Scientist: The target is universal stress protein F from Alphaproteobacteria, possibly one domain of it: MYKKILVPMALDHGISPHTLEIAKALSAEGAEIVALHVYEMPQGSVSAYLDKDVVAEGFRAARTLLREKVSGLEGVQAEIVKGHTARTVIDFATQNKFDCIVIGSHEPGVSDYFLGSTASRVVRHAPCAVHVHRGL
The binder is a nanobody, and its starting sequence is: QVQLVESGGGLVQPGGRLRLSCAASGFTFSRFEMQWYRQSPGTERELVAAIYAYSGSTDYGDSVKGRFTISRDNAKTTVYLEMNSLKPEDTATYYCSAWSGATEYWGRGTQVTVSS

Predicted complex (target, then binder):
């Protein structure tokens, strides 16, 4: 039973609440569960063109959606940070001493047979246990 | 019993500054996102600032960005709002709130009035 579980959440798809349900099932009594969304800023020359107001609205919309996903779930906090998804998940888990990460197995546009790039990097580099949910 | 007690409101001239405090008790403060909202008569309550529990990331309403700063002190279980360059439009009742998934707590509010 884990005491501090990180659940990275991508918000741009209809994500099943199964990862949060799995985290609850793996949790000890009184465990902390943190639903984390990493907001990836546009990179390179595209970021130079973006209006700061558009970026701020996107971050706020992601914040709102994340809060909706966790609403009503006892013991689940929402967190949103800016950064590169896999690196940020790994660093967040390390810095805050998480003992488990529950993550989905694939990203948009990736074959069902392959682990997505975020999940692959998290499995290889996580400072703690990783539970990978492989929903088809 | 949960309490959120705001303080530091008052009357201030345009261009002035105030520091609001919200003392929290009765819950695990370090696990909650803390927020400041405000409401003027005849308007809907609007988000002023938020600070996340773990990351310390902050978010601000567009009308206060660059002028207000939210911070938290987990050891004192207190959240702050530093308000600079105050305008008459900032006149409102300011509410402290705490949120964690299924749970949301609200303070009673403190009045801020910006008037010449």
């Amino acid at each position: 039973m884990y005491k501090k579980i990180l659940v990275p959440m991508a918000l741009d798809h209809g994500i099943s609440p199964h990862t949060l349900e799995i985290a609850k099932a793996l949790s000890a009594e009184g465990a902390e569960i943190v639903a984390l969304h990493v907001y990836e800023m546009p990179q390179g020359s595209v970021s130079a063109y973006l209006d700061k107001d558009v970026v701020a609205e996107g971050f706020r919309a992601a914040r709102t959606l994340l809060r909706e996903k966790v609403s009503g779930l006892e013991g689940v906090q929402a967190e949103i940070v800016k950064g590169h998804t896999a690196r940020t998940v790994i660093d967040f888990a390390t810095q805050n001493k998480f003992d488990c990460i529950v993550i989905g197995s694939h990203e948009p546009g990736v074959s069902d047979y392959f682990l997505g790039s975020t999940a692959s990097r998290v499995v290889r580099h996580a400072p703690c246990a990783v539970h990978v949910h492989r929903g088809l | 019993q949960v309490q959120l007690v705001e303080s530091g409101g008052g009357l201030v001239q345009p261009g002035g500054r105030l520091r609001l405090s919200c003392a929290a008790s009765g819950f695990t403060f370090s696990r909650f996102e803390m927020q400041w909202y405000r409401q003027s008569p005849g308007t809907e309550r609007e988000l002023v600032a938020a600070i996340y529990a773990y990351s310390g990331s902050t978010d601000y309403g567009d009308s206060v960005k660059g002028r207000f700063t939210i911070s938290r002190d987990n050891a004192k279980t207190t959240v702050y709002l530093e308000m600079n360059s105050l305008k008459p439009e900032d006149t409102a009742t300011y509410y402290c709130s705490a949120w964690s998934g299924a749970t949301e707590y609200w303070g009673r509010g403190t009045q801020v009035t910006v008037s010449s």
Residues are numbered straight along each chain. Where on the target does the binder sit?

Colleague: On a patch that runs from Val76 to Val81 and also takes in Glu32, Val34 and Phe92, plus a helix carrying Arg60, Arg63 and Arg67. So it offers greasy surface, a positively charged stretch and an exposed strand. The binder's CDR2 lies along Glu79 and Ile80, CDR1 supplies Arg31 and Glu33, and CDR3 supplies Trp99. All of this is computed: a structure prediction model supplies the complexes, and its interface score, not a lab assay, ranks the variants.

Scientist: First step: Ser55→Arg, in CDR2. Ser55 hydrogen-bonds to the target's Glu79 through both its backbone and its side chain. Would the variant bind better or worse than the running best, which is the start?

Colleague: Much worse, by prediction, so the start stands. The model finds no placement it trusts, leaving no new contacts to read. Arginine's charge should suit Glu79, so its size is the likelier problem.

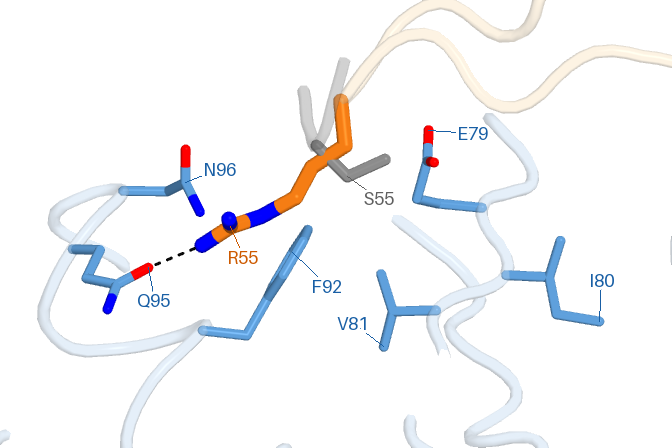
Close-up of Ser55→Arg, with the old side chain in gray, the new one in orange and target residues, including Glu79, Ile80 and Phe92, in blue. Each close-up shows one of several predicted models, with close polar atoms joined by dashes; some don't hold up in repeat predictions, and the text doesn't count them.

Scientist: Next is Tyr52→Met, also in CDR2. Tyr52 packs against the target's Arg63, Glu79 and Ile80 and hydrogen-bonds to Arg63. How would binding shift?

Colleague: It would probably strengthen, so Met52 is carried forward. Methionine keeps the packing but gives up the hydrogen bond, while the binder's Asp59 gains a salt bridge with Arg63. A nonpolar side chain seems to suit this spot, perhaps helped by Asp59's new pairing.

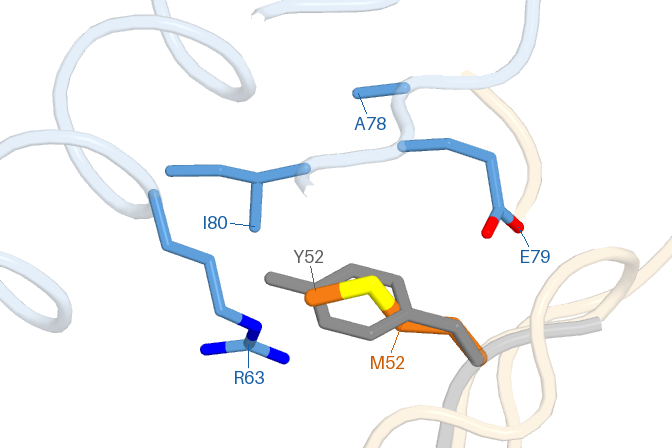
Close-up of Tyr52→Met, with the target's Arg63, Ala78, Glu79 and Ile80.

Scientist: What's the verdict on Ser55→Thr + Ser100→Ile? Ser55 still has its two hydrogen bonds to Glu79, and Ser100, in CDR3, only grazes the target's Val76 and Gln77.

Colleague: Unfavourable, with much weaker binding predicted. Neither mutation is kept. Again the model offers no reliable pose. Threonine is only slightly bulkier than serine, so position 55 may have little room, but the isoleucine could be at fault too.

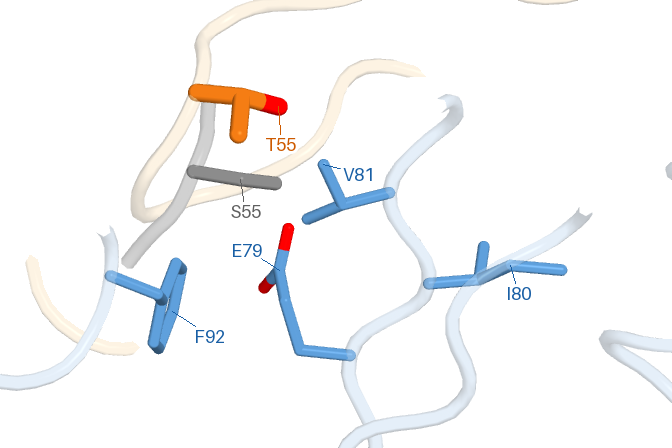
Close-up of Ser55→Thr, with the target's Glu79, Ile80, Val81 and Phe92.

Scientist: Now Tyr54→Leu + Ala102→Gly. Tyr54, in CDR2, packs against the target's Lys4, Glu32, Val34, Gln77, Glu79 and Phe92, with a side-chain hydrogen bond to Glu32 and a backbone one to Glu79. Ala102, in CDR3, packs on Gly72, Leu73 and Glu74 and shares a backbone hydrogen bond with Leu73. Better or worse than the running best?

Colleague: Better, the model predicts, and both mutations are carried forward. Leu54 keeps the backbone bond and packs on Val34, Glu79, Phe92 and Phe98. Gly102 touches its neighbours only lightly and loses the bond to Leu73. Leucine's greasy side chain plausibly suits Val34 and the two phenylalanines, but the pair can't be credited separately.

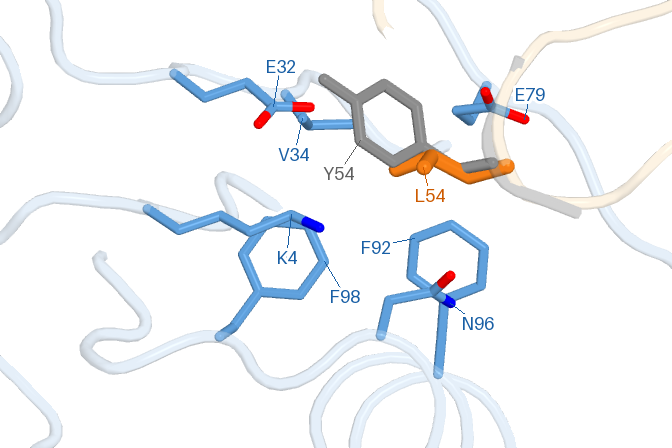
Close-up of Tyr54→Leu, with target residues including Glu32, Val34, Phe92 and Phe98.

Scientist: How would binding shift with Leu54→Phe alone? Leu54 has the contacts you just listed.

Colleague: It would likely weaken, and by a lot, so leucine stays. Phe54 actually touches more of the target, adding Lys4, Glu32, Gln77 and Asn96, and keeps the backbone bond. But Asp59 loses its salt bridge with Arg63. The ring may simply be too big here; more contacts don't guarantee a better predicted interface.

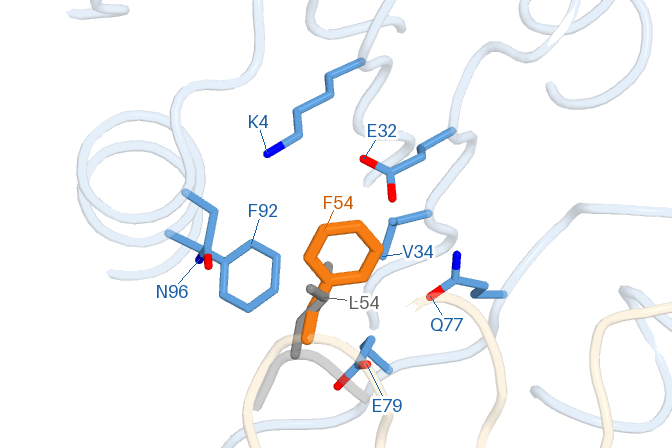
Close-up of Leu54→Phe, with target residues including Lys4, Glu32, Val34, Phe92 and Asn96.

Scientist: What's the verdict on Arg31→Ser + Asp59→Ser? Arg31, in CDR1, packs on the target's Glu32 and Gln77, and its side chain hydrogen-bonds to Gly30's backbone. Asp59, in CDR2, packs on Arg60 and Arg63 and has a salt bridge with Arg63.

Colleague: Unfavourable: weaker binding is expected, and the running best is unchanged. Both serines make only light contact. The binder's Glu104 picks up a salt bridge with Arg67, which doesn't rescue the design. The likely cost is the loss of two charges that sit near opposite charges on the target.

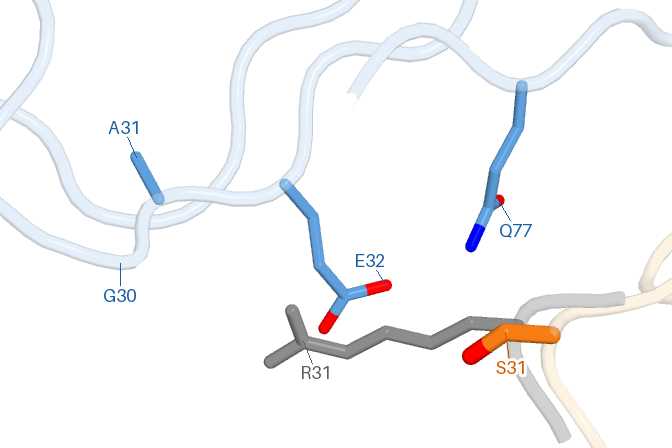
Close-up of Arg31→Ser, with the target's Gly30, Ala31, Glu32 and Gln77.

Scientist: Would Ser55→His + Gly102→Ala do better or worse than the running best? Ser55 still holds Glu79 twice, and Gly102 lightly touches Gly72, Leu73 and Glu74.

Colleague: Worse, by prediction, so neither is adopted. His55 keeps its backbone bond to Glu79 and packs on Val81 and Phe92, but the side-chain bond is gone. Ala102 recovers the backbone bond to Leu73. Losing serine's small polar side chain may outweigh those gains, though the two changes aren't separated.

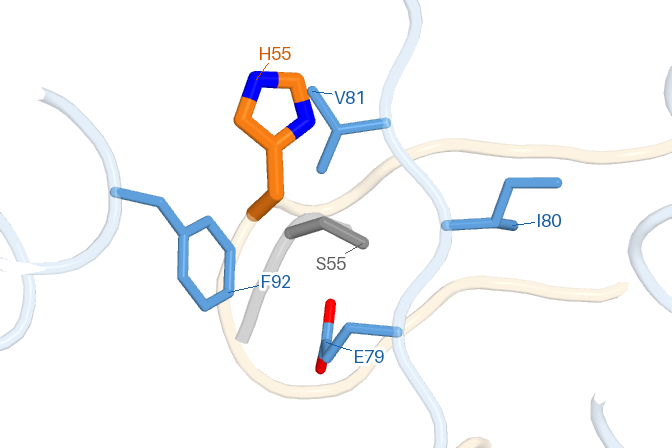
Close-up of Ser55→His, with the target's Glu79, Ile80, Val81 and Phe92.

Scientist: How would binding shift with Arg31→Leu + Asp59→Ala? The old residues touch Gly30, Glu32 and Gln77, and Arg60 and Arg63, as before.

Colleague: It would likely weaken severely, so both old residues stay. The model has no confident pose to interpret. Both mutations remove charge, which again fits a need for Arg31 near Glu32, Asp59 near the arginines, or both.

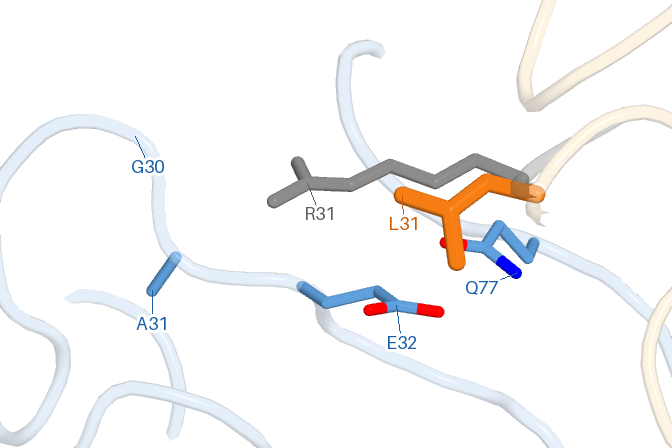
Close-up of Arg31→Leu, the variant laid onto the earlier design's pose, with the target's Gly30, Ala31, Glu32 and Gln77.

Scientist: What's the verdict on Glu33→Asp + Ser57→Val? Glu33, in CDR1, forms salt bridges with the target's Arg63 and Arg67. Ser57, in CDR2, brushes Phe59, Arg63 and Ile80.

Colleague: Unfavourable, with weaker binding predicted; the running best holds. Asp33 keeps Arg67 but loses Arg63, and it sits near the like-charged Glu79. Val57 packs on Phe59. Aspartate is shorter than glutamate, which may explain the lost salt bridge, though valine's share is unknown.

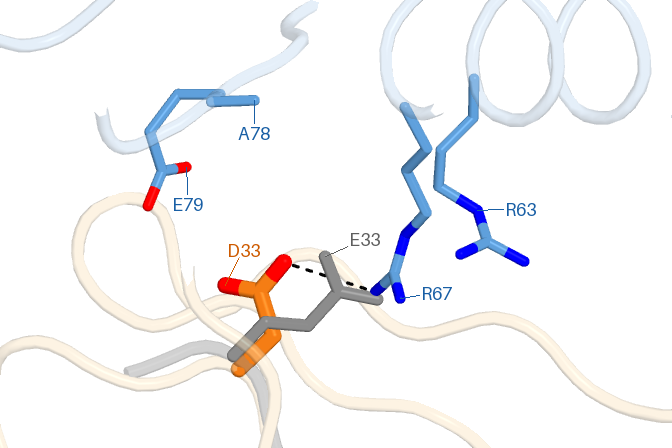
Close-up of Glu33→Asp, with the target's Arg63, Arg67, Ala78 and Glu79.

Scientist: Next, Arg31→Gln + Ala53→Val. Arg31's contacts are unchanged, and Ala53, in CDR2, gives a backbone hydrogen bond to Glu79. Better or worse?

Colleague: Much worse, the model predicts, so both are dropped. Gln31 still packs on Glu32 but loses Gly30 and Gln77; Val53 keeps its backbone bond. Losing arginine's positive charge beside Glu32 may contribute, but these contacts don't fully explain so large a drop.

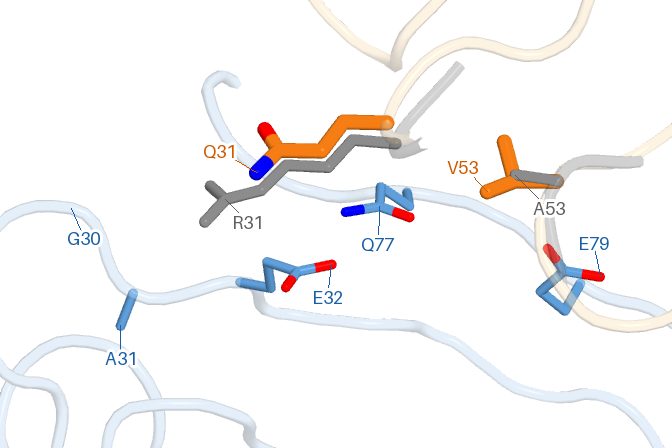
Close-up of Arg31→Gln + Ala53→Val, with the target's Gly30, Ala31, Glu32, Gln77 and Glu79.

Scientist: How would binding shift with Met52→Phe + Ser100→Gln? Met52 packs on Arg63, Ala78, Glu79 and Ile80, while Ser100 only grazes Val76 and Gln77.

Colleague: It would probably strengthen, and both mutations join the running best. Phe52 keeps all of methionine's contacts and adds Leu66. Gln100 now packs on Gly75 and Gln77. Larger side chains seem to cover more surface at both places, though which matters more is unclear.

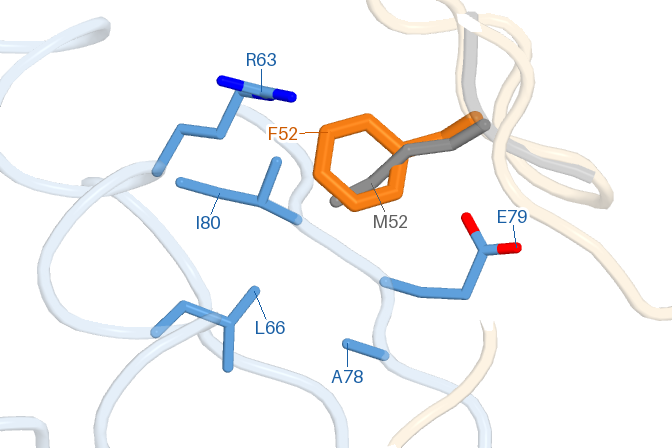
Close-up of Met52→Phe, with the target's Arg63, Leu66, Ala78, Glu79 and Ile80.

Scientist: What's the verdict on Leu54→Tyr + Trp99→Glu? Leu54 packs on Val34, Glu79, Phe92, Asn96 and Phe98 and keeps its backbone bond to Glu79. Trp99, in CDR3, packs on Arg67, Val70 and Ala78.

Colleague: Unfavourable, with far weaker binding predicted, so neither is kept. Tyr54 regains the hydrogen bond to Glu32 but loses Asn96 and Phe98. Glu99 forms a salt bridge with Arg67 but no longer packs on Val70 or Ala78. A charged side chain is a poor stand-in for tryptophan against those nonpolar residues, though Tyr54 may share the blame.

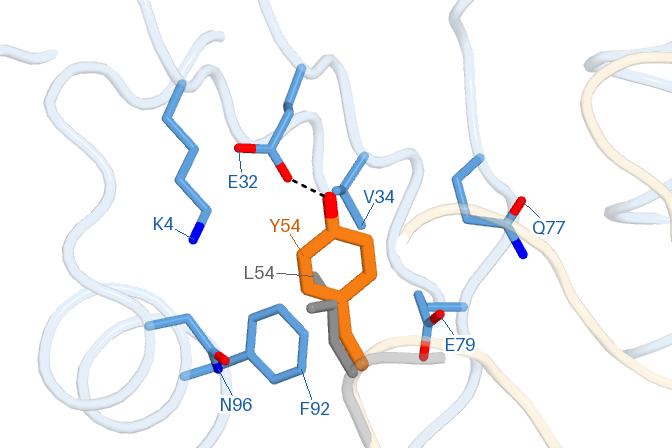
Close-up of Leu54→Tyr, with target residues including Glu32, Val34, Glu79, Phe92 and Asn96.

Scientist: Would Gln35→Lys + Gly101→Tyr be better or worse than the running best? Gln35, in CDR1, lightly touches Arg63 and Arg67. Gly101, in CDR3, shares a backbone hydrogen bond with Val76.

Colleague: Much worse, by prediction; both old residues remain. Lys35 sits close to Arg67, positive near positive. Tyr101 packs on Gly75, Val76 and Gln77 but loses the backbone bond, and Gln100 loses its packing. Charge repulsion and tyrosine's bulk are both plausible causes.

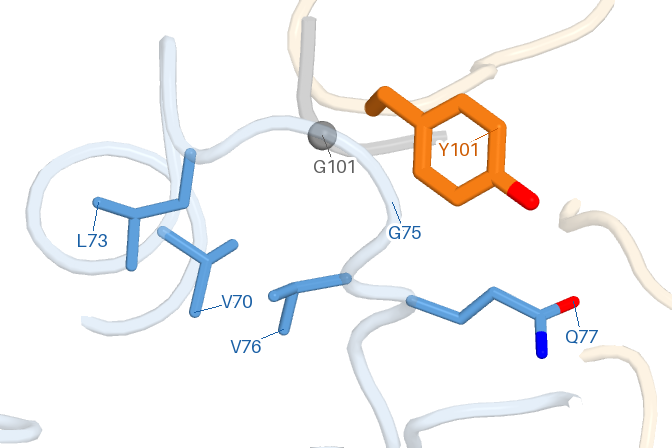
Close-up of Gly101→Tyr, with target residues including Leu73, Gly75, Val76 and Gln77.

Scientist: How would binding shift with Ser55→Phe + Gln100→Ser? Ser55's side chain now bonds to Ile80's backbone as well as Glu79, alongside its own backbone bond to Glu79. Gln100 packs on Gly75 and Gln77.

Colleague: It would likely weaken, so the running best stays put. Phe55 packs on Leu36, Val81, Thr88 and Phe92, but only the backbone bond survives. Ser100 falls back to light contact. Phenylalanine can't replace serine's side-chain hydrogen bonds, which may matter more than the added packing.

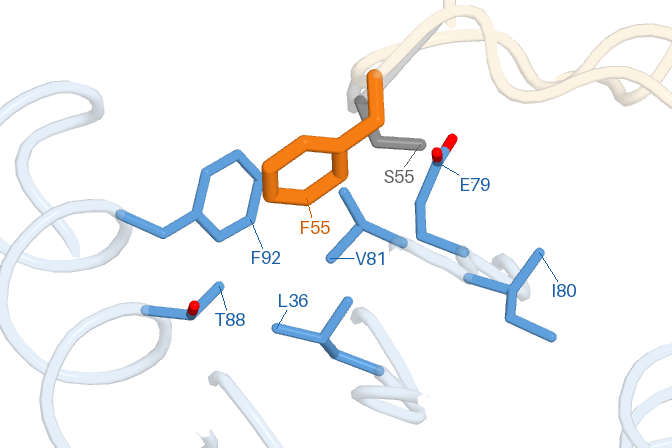
Close-up of Ser55→Phe, with target residues including Leu36, Glu79, Ile80, Val81 and Phe92.

Scientist: What's the verdict on Arg31→Ser + Leu54→Tyr? Arg31 still contacts Gly30, Glu32 and Gln77, and Leu54 its greasy patch and Glu79.

Colleague: Unfavourable, with much weaker binding predicted; neither is adopted. Ser31 barely reaches Gln77. Tyr54 hydrogen-bonds to Glu32 and touches Lys4 and Gln77, but loses Phe98. The lost positive charge and the bulkier, more polar ring are both suspects.

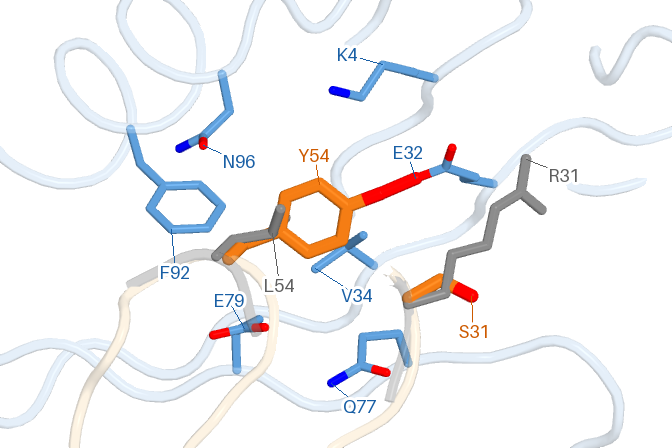
Close-up of Leu54→Tyr + Arg31→Ser, with target residues including Glu32, Val34, Gln77, Phe92 and Asn96.

Scientist: So which design is the overall best?

Colleague: The one carrying Phe52, Leu54, Gln100 and Gly102. It is predicted to be far better than the start, with a confidently modelled interface, though real binding is untested. Its sequence is: QVQLVESGGGLVQPGGRLRLSCAASGFTFSRFEMQWYRQSPGTERELVAAIFALSGSTDYGDSVKGRFTISRDNAKTTVYLEMNSLKPEDTATYYCSAWQGGTEYWGRGTQVTVSS

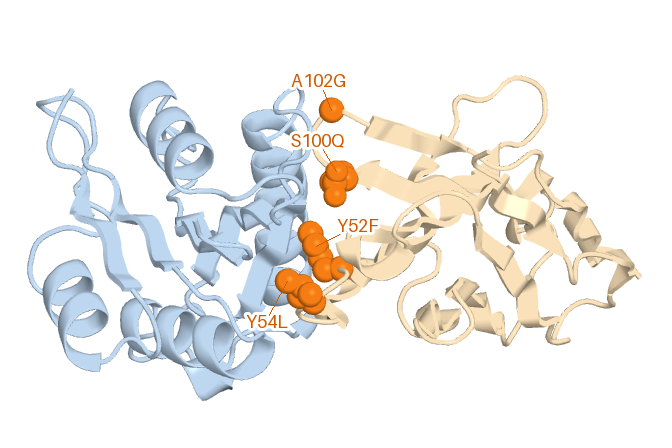
The whole final complex, with the target in pale blue, the binder in pale orange and the side chains that differ from the start as orange spheres.

Scientist: What does this target want from a binder?

Colleague: The predictions favor a nonpolar side chain at 52, over Arg63 and Ile80: methionine alone beats tyrosine, and phenylalanine does well alongside Gln100. At 54 they favor leucine, against Val34, Phe92 and Phe98; phenylalanine alone is much worse, and tyrosine fares badly in combination. Position 55 should stay serine, small and hydrogen-bonding to Glu79, since every replacement tried loses ground.

Charge should complement the target: Arg31 near Glu32, and Glu33 and Asp59 facing the helix arginines. Avoid adding a positive charge at 35. Keep Trp99 on Val70 and Ala78, and Gly101 for its backbone bond to Val76. Those lessons are less certain, because those positions changed only in pairs. So are the preferences for Gln100 and Gly102. Above all, don't chase contacts alone: several bulkier side chains touch more of the target and are still predicted to bind worse.